Substitutions in a minibinder against a Bacteroidales sigma-70 factor

Target, an RNA polymerase sigma-70 factor from Bacteroidales (possibly one domain of it): MVRCIKDRLVAFKEGDEDAFRFYYEMYYHALCLFGIRMVKEEDDVLDIAQDVFVNLWKARETIESLVHMRMYLYQSMRHRCLNYMRVKKLEEMYCHEYALLESEEGFGDAVVEEEVHRMVMEEIEQLPLEQRRVIMLHLEGKNNIEIAEILKVSVNTVKTHKARARQQLKTKLKDLFVMTFVLGL

Starting binder, 65 residues: MFFLFLSEDEIEEIEEIIEDKKILKALQAMLKDAKKKKSKDDEEGKELIYMLRIPIKWMQVVIRI

The two are predicted to dock like this:
Amino acid sequence: MVRCIKDRLVAFKEGDEDAFRFYYEMYYHALCLFGIRMVKEEDDVLDIAQDVFVNLWKARETIESLVHMRMYLYQSMRHRCLNYMRVKKLEEMYCHEYALLESEEGFGDAVVEEEVHRMVMEEIEQLPLEQRRVIMLHLEGKNNIEIAEILKVSVNTVKTHKARARQQLKTKLKDLFVMTFVLGL
Amino acid sequence: MFFLFLSEDEIEEIEEIIEDKKILKALQAMLKDAKKKKSKDDEEGKELIYMLRIPIKWMQVVIRI
Repeated sequence: MVRCIKDRLVAFKEGDEDAFRFYYEMYYHALCLFGIRMVKEEDDVLDIAQDVFVNLWKARETIESLVHMRMYLYQSMRHRCLNYMRVKKLEEMYCHEYALLESEEGFGDAVVEEEVHRMVMEEIEQLPLEQRRVIMLHLEGKNNIEIAEILKVSVNTVKTHKARARQQLKTKLKDLFVMTFVLGL
Repeated sequence: MFFLFLSEDEIEEIEEIIEDKKILKALQAMLKDAKKKKSKDDEEGKELIYMLRIPIKWMQVVIRI
């Protein structure tokens, strides 16, 4: 899988439209979710995100890695959304989000938070039903006793499901870590 | 020591949590080192900082489960 993704990067830089569609489909939804935090008009977010991908295509030869591509996408989205808010005079209404995303550290934190949230939720969706139910209630703030009562299982069953879910998330993280450090992704 | 009063399952769980926290601390130290060496135009340094933030945040989620 990692080799296929990296091979498509070379094709993408050389003008392969199927490679472009692959990356579009990989990042499109996440980019829109990031943008909607700033731009509450859904149709405008879709238009902004489309413009970002058009510019990615035009700049494709400058992309040196998948990490660089993701940074380019979110940086472009950030700049366009901030500009949209400035032109529409919305910065007073959403001043916290505006100020956060104008700073380089705040922007970097927001991008990582969105990416990790997306990746964690995708992995949670892959859990067996019993584990998924436990993790979702945990994310809502329920403790083990409350989860056991809601799901009508023992506290030990809740702990077992958490341990299995934790192990699956750690396994996925190891796969991503290898991709990041071994393959430069 | 502390392990003498726990079952094998409890010892394994504690050891796993300790190992996860060690991994998190190692990643955070790598991030701190990467930030010290960052230059204004160092694109590789920016990529490393981004790449380290993802597993750090992910591991924080895992530890809280």

All structures and binding effects described here were predicted, and none was measured.

The site was helical. The binder's second helix lay across target Val67, Val112, Met119, Leu173 and Phe177, with target Asp109, Arg166 and Lys170 supplying charges nearby. Its first helix touched target Lys170 and Phe177. Each design added binder substitutions to the working design, the best obtained up to that point.

Design 1. The substitution p.Arg53Lys replaced a second-helix arginine that formed a salt bridge with target Asp109 and rested on Val112. The predicted verdict was a gain, and this became the working design. Lysine kept both contacts, while binder Glu16 lost its salt bridge to target Lys170. The contacts did not explain the improvement.

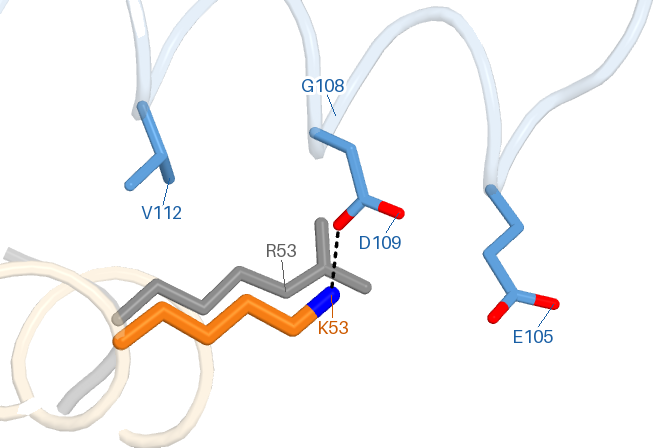
The site of p.Arg53Lys, with the old side chain gray, the new one orange, and target residues including Asp109 and Val112 blue. Only one of the repeated predictions is pictured each time, with dashes for its possible hydrogen bonds; a bond that most other predictions lack is treated as absent in the text.

Design 2. In p.Glu13Lys + p.Glu16Ser + p.Ile65Tyr, both first-helix glutamates had only grazed target Arg166. The terminal Ile65 had packed against target Ile135, Lys162 and Arg166, with a backbone hydrogen bond to Lys162. This binder was predicted to stick far worse than the working design, and no reliable pose emerged. Losing acids beside a basic patch may have hurt, as may the bulky tyrosine.

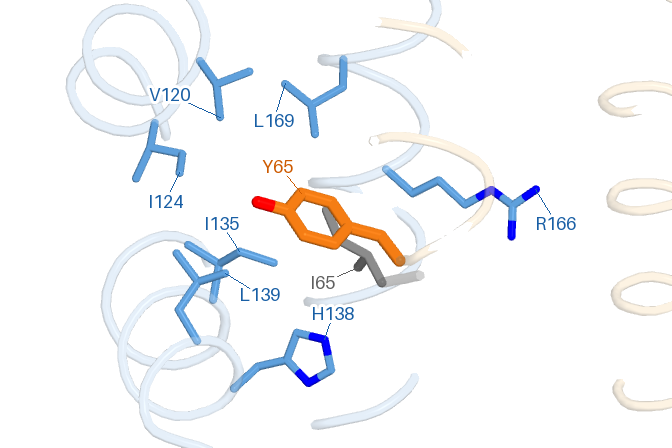
The substitution p.Ile65Tyr near target Ile135, His138, Arg166 and Leu169.

Design 3. The set p.Leu27Ala + p.Val62Ile + p.Ile65Leu altered three nonpolar contacts: Leu27 of the first helix with target Phe177, Val62 of the second with target Arg166, Leu169 and Lys170, and Ile65 with target Ile135, Lys162 and Arg166. Together they appeared to disfavor binding in the model, which found no dependable placement. Alanine might have left Phe177 uncovered, but no change was isolated.

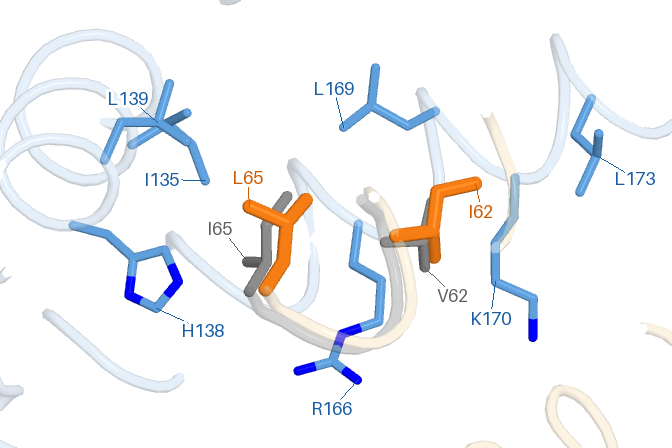
The substitutions p.Val62Ile and p.Ile65Leu near target Ile135, Arg166, Leu169 and Lys170.

Design 4. Next came p.Glu47Trp + p.Trp58Met + p.Ile65Trp. On the second helix, Glu47 had touched target Met71, and Trp58 had lain against target Met119, Val120, Leu169, Lys172, Leu173 and Leu176, hydrogen-bonding to the Leu169 backbone. Ile65 still sat by target Ile135. The computed verdict was a large loss, with the pose unresolved. The new tryptophans may have crowded the interface, though their effect could not be separated from methionine's.

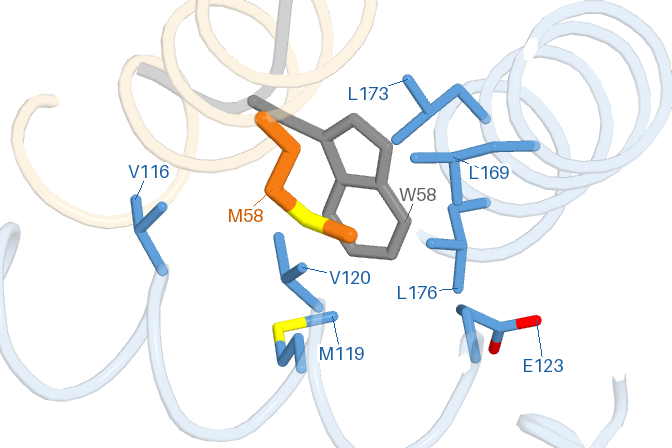
The substitution p.Trp58Met among target Met119, Val120, Leu169 and Leu173.

Design 5. The substitution p.Met51Tyr replaced a second-helix methionine lying against target Val67, Thr180 and Phe181. Its predicted binding was far worse than the working design's, and it could not be placed with confidence. A rigid ring probably did not fit where the flexible methionine had.

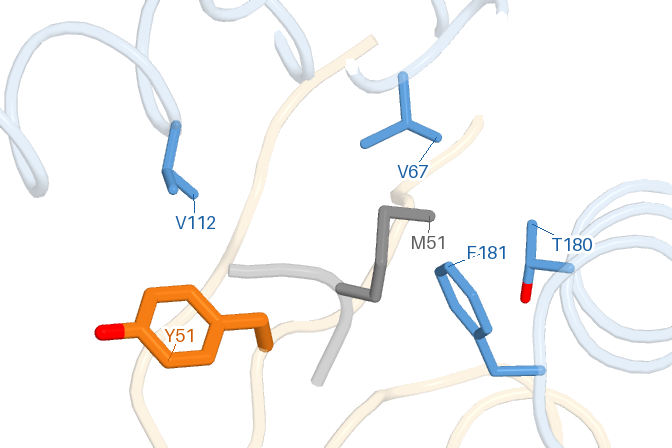
The substitution p.Met51Tyr, overlaid on the earlier pose, with target Val67, Thr180 and Phe181.

Design 6. The neighboring p.Tyr50Asn removed a ring that rested on target Val67 and Val112. Taken on its own, it was predicted to disfavor binding, and no convincing complex formed. A small polar amide was probably a poor partner for these valines.

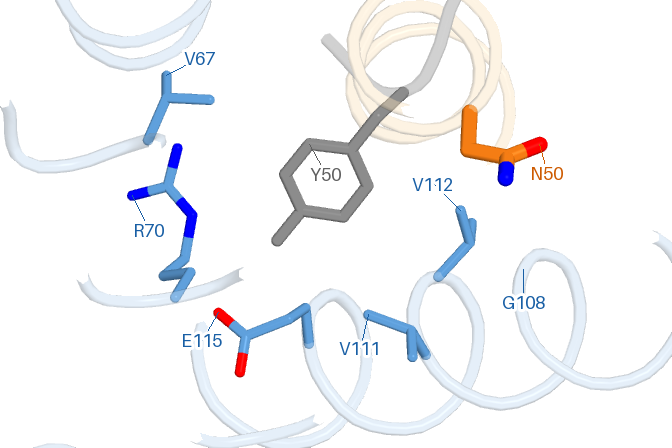
The substitution p.Tyr50Asn near target Val67, Arg70, Val111 and Val112.

Design 7. With p.Trp58Leu, the binder gave up the tryptophan that spanned target Met119, Val120 and the Leu169 to Leu176 stretch. The modelled verdict was a gain, and leucine was carried forward. It packed against target Val116, Met119 and Leu176, without the backbone hydrogen bond. Binder Ile23 reached target Phe177, binder Glu16 and Asp20 paired with target Lys174, and Asp20 left Lys170. The smaller hydrophobe may have let both helices settle differently.

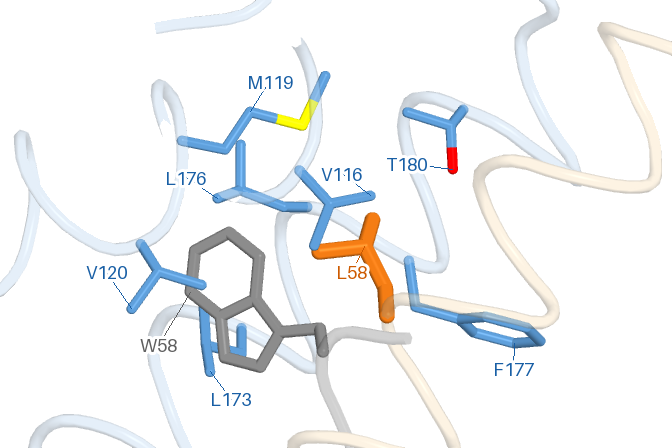
The substitution p.Trp58Leu among target Val116, Met119, Leu173 and Leu176.

Design 8. In p.Pro55Asn + p.Val62Lys + p.Ile65Leu, the second-helix Pro55 had touched target Phe177 and Phe181, Val62 target Leu173 and Lys174, and Ile65 target Arg166, Leu169 and Lys170. This binder was expected to stick better than the working design and replaced it. Asn55 kept both phenylalanines and hydrogen-bonded to target Thr180. Lys62 added target Lys170, and Leu65 reached target Ile135 while keeping a backbone hydrogen bond to Arg166. Binder Glu13 gained salt bridges to target Arg166 and Lys170 as those to Lys174 disappeared. Removing proline may have steadied the helix, but the credit belonged to the set.

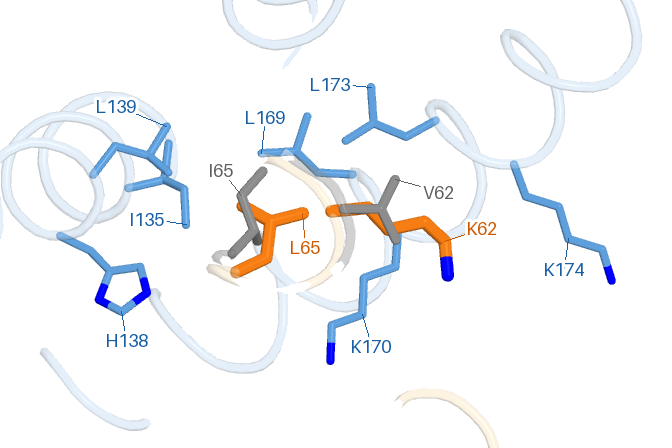
The substitutions p.Val62Lys and p.Ile65Leu near target Ile135, Lys170, Leu173 and Lys174.

Design 9. The set p.Glu13Pro + p.Tyr50Phe + p.Lys62Gln changed Glu13, paired with target Arg166 and Lys170; Tyr50, which covered target Val67, Val111 and Val112 and hydrogen-bonded to Arg70; and Lys62, lying along target Lys170, Leu173 and Lys174. Together they appeared to disfavor binding in the prediction. Pro13 made no lasting contact, and Phe50 touched target Arg70 without the hydrogen bond. Gln62 kept target Leu173 and made a backbone hydrogen bond to Lys170. Any of the lost interactions could have contributed.

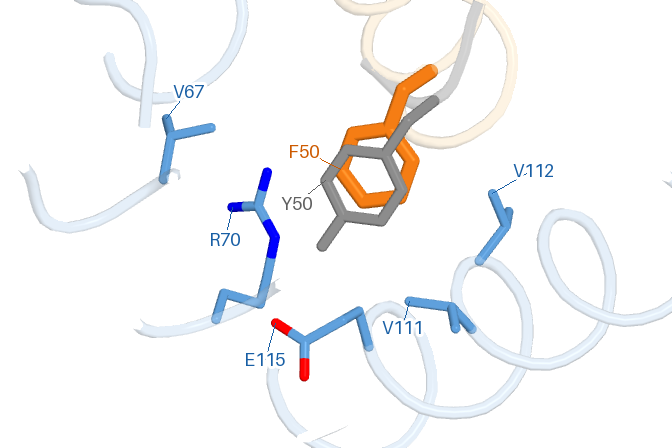
The substitution p.Tyr50Phe near target Val67, Arg70, Val111 and Val112.

Design 10. The substitution p.Glu44Lys reversed a charge at a second-helix position with no consistent target contact. The predicted verdict was about neutral, and it was not kept. Lysine also stayed clear of the target, which probably explained the indifference.

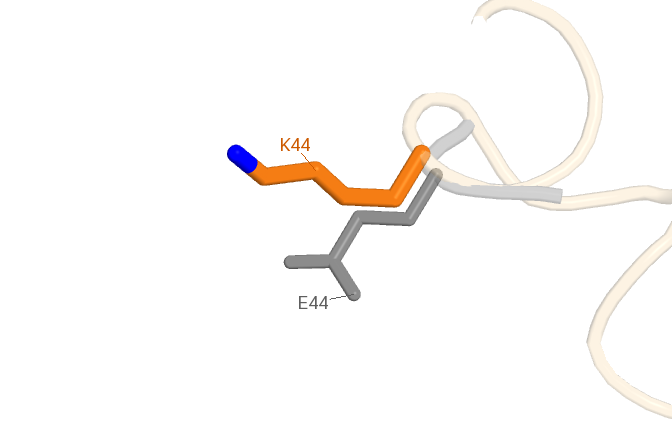
The substitution p.Glu44Lys, with no target residue close enough to draw.

Design 11. The substitution p.Lys62Met removed the charge from the side chain lying along target Lys170, Leu173 and Lys174. This binder was predicted to stick worse than the working design. Methionine kept the last two contacts but lost Lys170. Binder Glu13 lost both salt bridges, although binder Lys57 gained one to target Glu113. Lysine may have helped to hold this end of the interface in register.

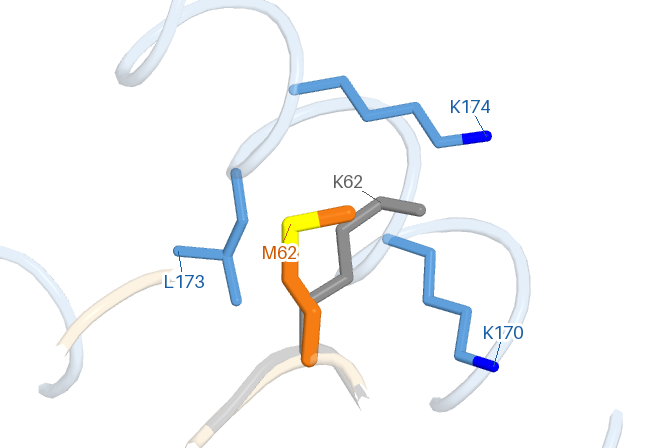
The substitution p.Lys62Met beside target Lys170, Leu173 and Lys174.

Design 12. In p.Leu52Val + p.Lys53Ser + p.Leu58Thr, all on the second helix, Leu52 had touched target Phe181, Lys53 target Asp109 and Val112, and Leu58 target Met119. The combination was computed to disfavor binding strongly and gave no trustworthy pose. Shorter side chains that suit helices less well, together with the missing charge, were plausible causes.

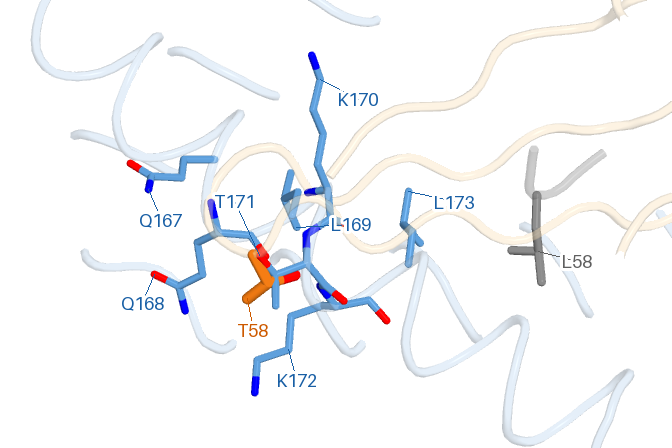
The substitution p.Leu58Thr, overlaid on the earlier pose, with target Leu169, Lys172 and Leu173.

Design 13. Here p.Lys62Gln was made alone, again replacing the lysine against target Lys170, Leu173 and Lys174. The computed verdict was a loss. Like methionine, glutamine kept only Leu173 and Lys174, and binder Glu13 lost its salt bridge to target Lys170. Side-chain length alone therefore seemed insufficient, and this substitution may have accounted for part of design 9's result.

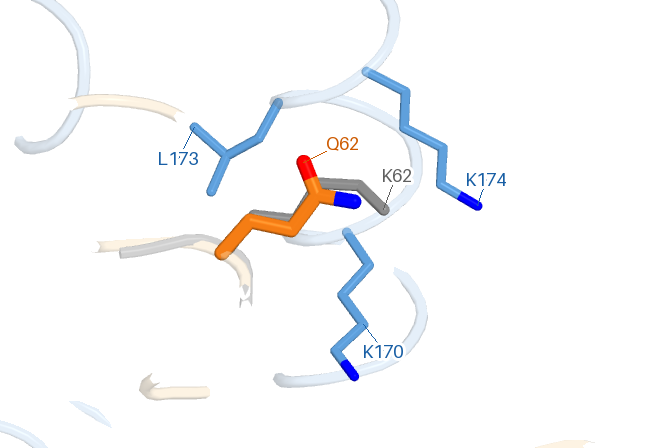
The substitution p.Lys62Gln beside target Lys170, Leu173 and Lys174.

Design 14. In p.Ile54Glu + p.Met59Gln + p.Leu65Phe, the second-helix Ile54 had packed against target Val112 and Met119, Met59 had brushed target Phe177, and Leu65 had met target Ile135, Leu169 and Lys170. Predicted binding fell far below that of the working design, and the pose was uncertain. An acid on a nonpolar surface was one likely cost, and a ring at the terminus another possibility.

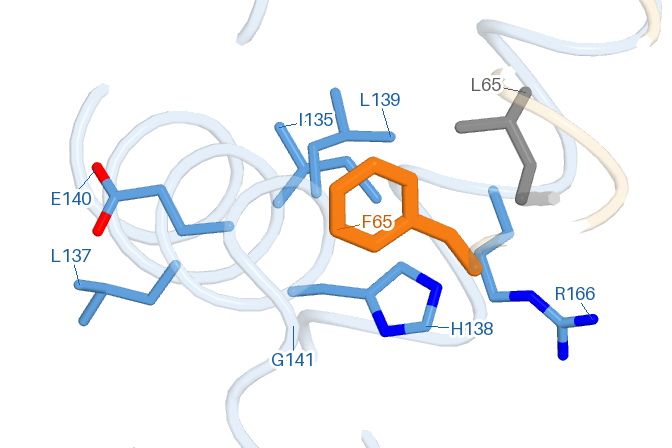
The substitution p.Leu65Phe, overlaid on the earlier pose, with target Ile135, His138 and Arg166.

Design 15. The set p.Glu13Arg + p.Glu16Gln + p.Tyr50Phe changed Glu13, paired with target Arg166 and Lys170; Glu16, at the margin of target Lys170; and Tyr50, hydrogen-bonded to target Arg70. Together they appeared to disfavor binding strongly in the model. Arg13 put a positive charge against target Arg166, Gln16 remained marginal, and Phe50 lacked the hydrogen bond. Repulsion in place of two salt bridges was a likely contributor, though it was not isolated.

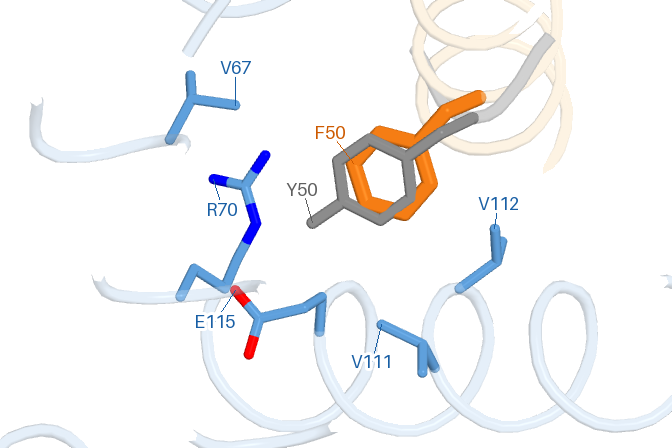
The substitution p.Tyr50Phe with target Arg70, Val111, Val112 and Glu115.

Design 16. The substitution p.Leu58Glu replaced the leucine resting on target Met119. The predicted verdict was a large loss, without a credible pose. Burying a carboxylate among nonpolar residues was probably too costly.

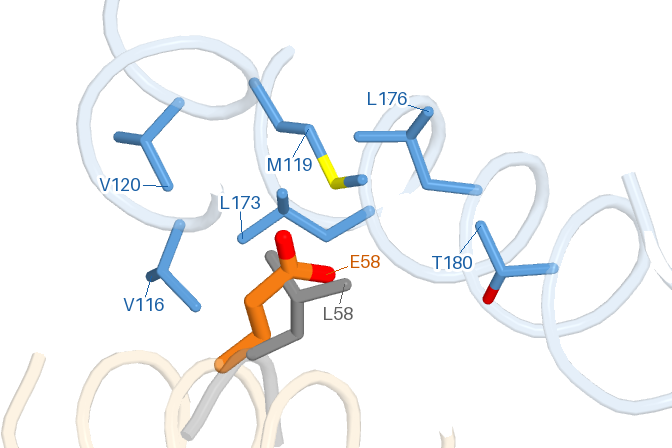
The substitution p.Leu58Glu, overlaid on the earlier pose, with target Val116, Met119 and Leu176.

Design 17. In p.Lys46Phe + p.Tyr50Val + p.Met51Asn, the second-helix Lys46 had only skimmed target Met71. Tyr50 had met target Val67, Arg70, Val111 and Val112, and Met51 target Val67 and Thr180. This binder was predicted to stick better than the working design and succeeded it. Phe46 packed against target Met71, Glu104, Phe107 and Gly108, Val50 against target Met71 and Val111, and Asn51 hydrogen-bonded to target Arg70. Binder Lys38 paired with target Glu104, while binder Asn55 lost its hydrogen bond to target Thr180. The new ring may have extended the interface as the smaller neighbors made room, but their shares were unknown.

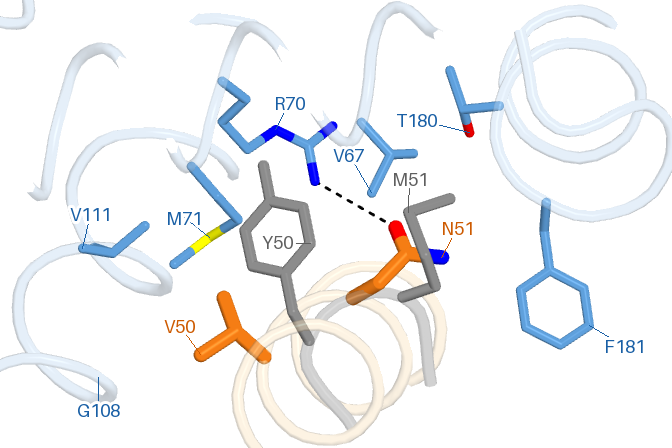
The substitutions p.Tyr50Val and p.Met51Asn near target Val67, Arg70, Met71 and Val111.

Design 17 was the best overall, with a confidently modelled interface and predicted binding far better than the start. It carried the substitutions of designs 1, 7, 8 and 17.

Final binder: MFFLFLSEDEIEEIEEIIEDKKILKALQAMLKDAKKKKSKDDEEGFELIVNLKINIKLMQVKIRL

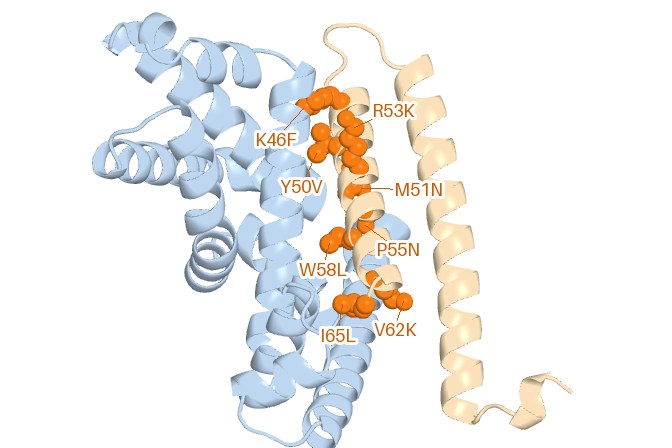
The final complex, with the target pale blue, the binder pale orange, and side chains that differ from the start as orange spheres.

The predictions favored nonpolar side chains along the binder's second helix: phenylalanine at 46 by target Met71 and Phe107, valine at 50 by target Val111, isoleucine at 54 by target Val112, and leucine rather than tryptophan at 58 by target Val116 and Met119. Binder Ile23, Leu27, Met30, Leu52, Asn55 and Met59 covered target Phe177 and Phe181, and Leu65 met target Leu169. The favored polar residues were an acid at 13 facing target Arg166 and Lys170, lysine at 53 facing target Asp109, asparagine at 51 facing target Arg70, and lysine at 62 along target Lys170 to Lys174. Of the final substitutions, only those at 53 and 58 were shown to help singly in the model.

The predictions argued against asparagine at 50, tyrosine at 51, glutamate at 58, and methionine or glutamine at 62. A positive charge at 13, an acid at 54 and aromatic rings at 65 also looked unfavorable, although these were tried only in combinations.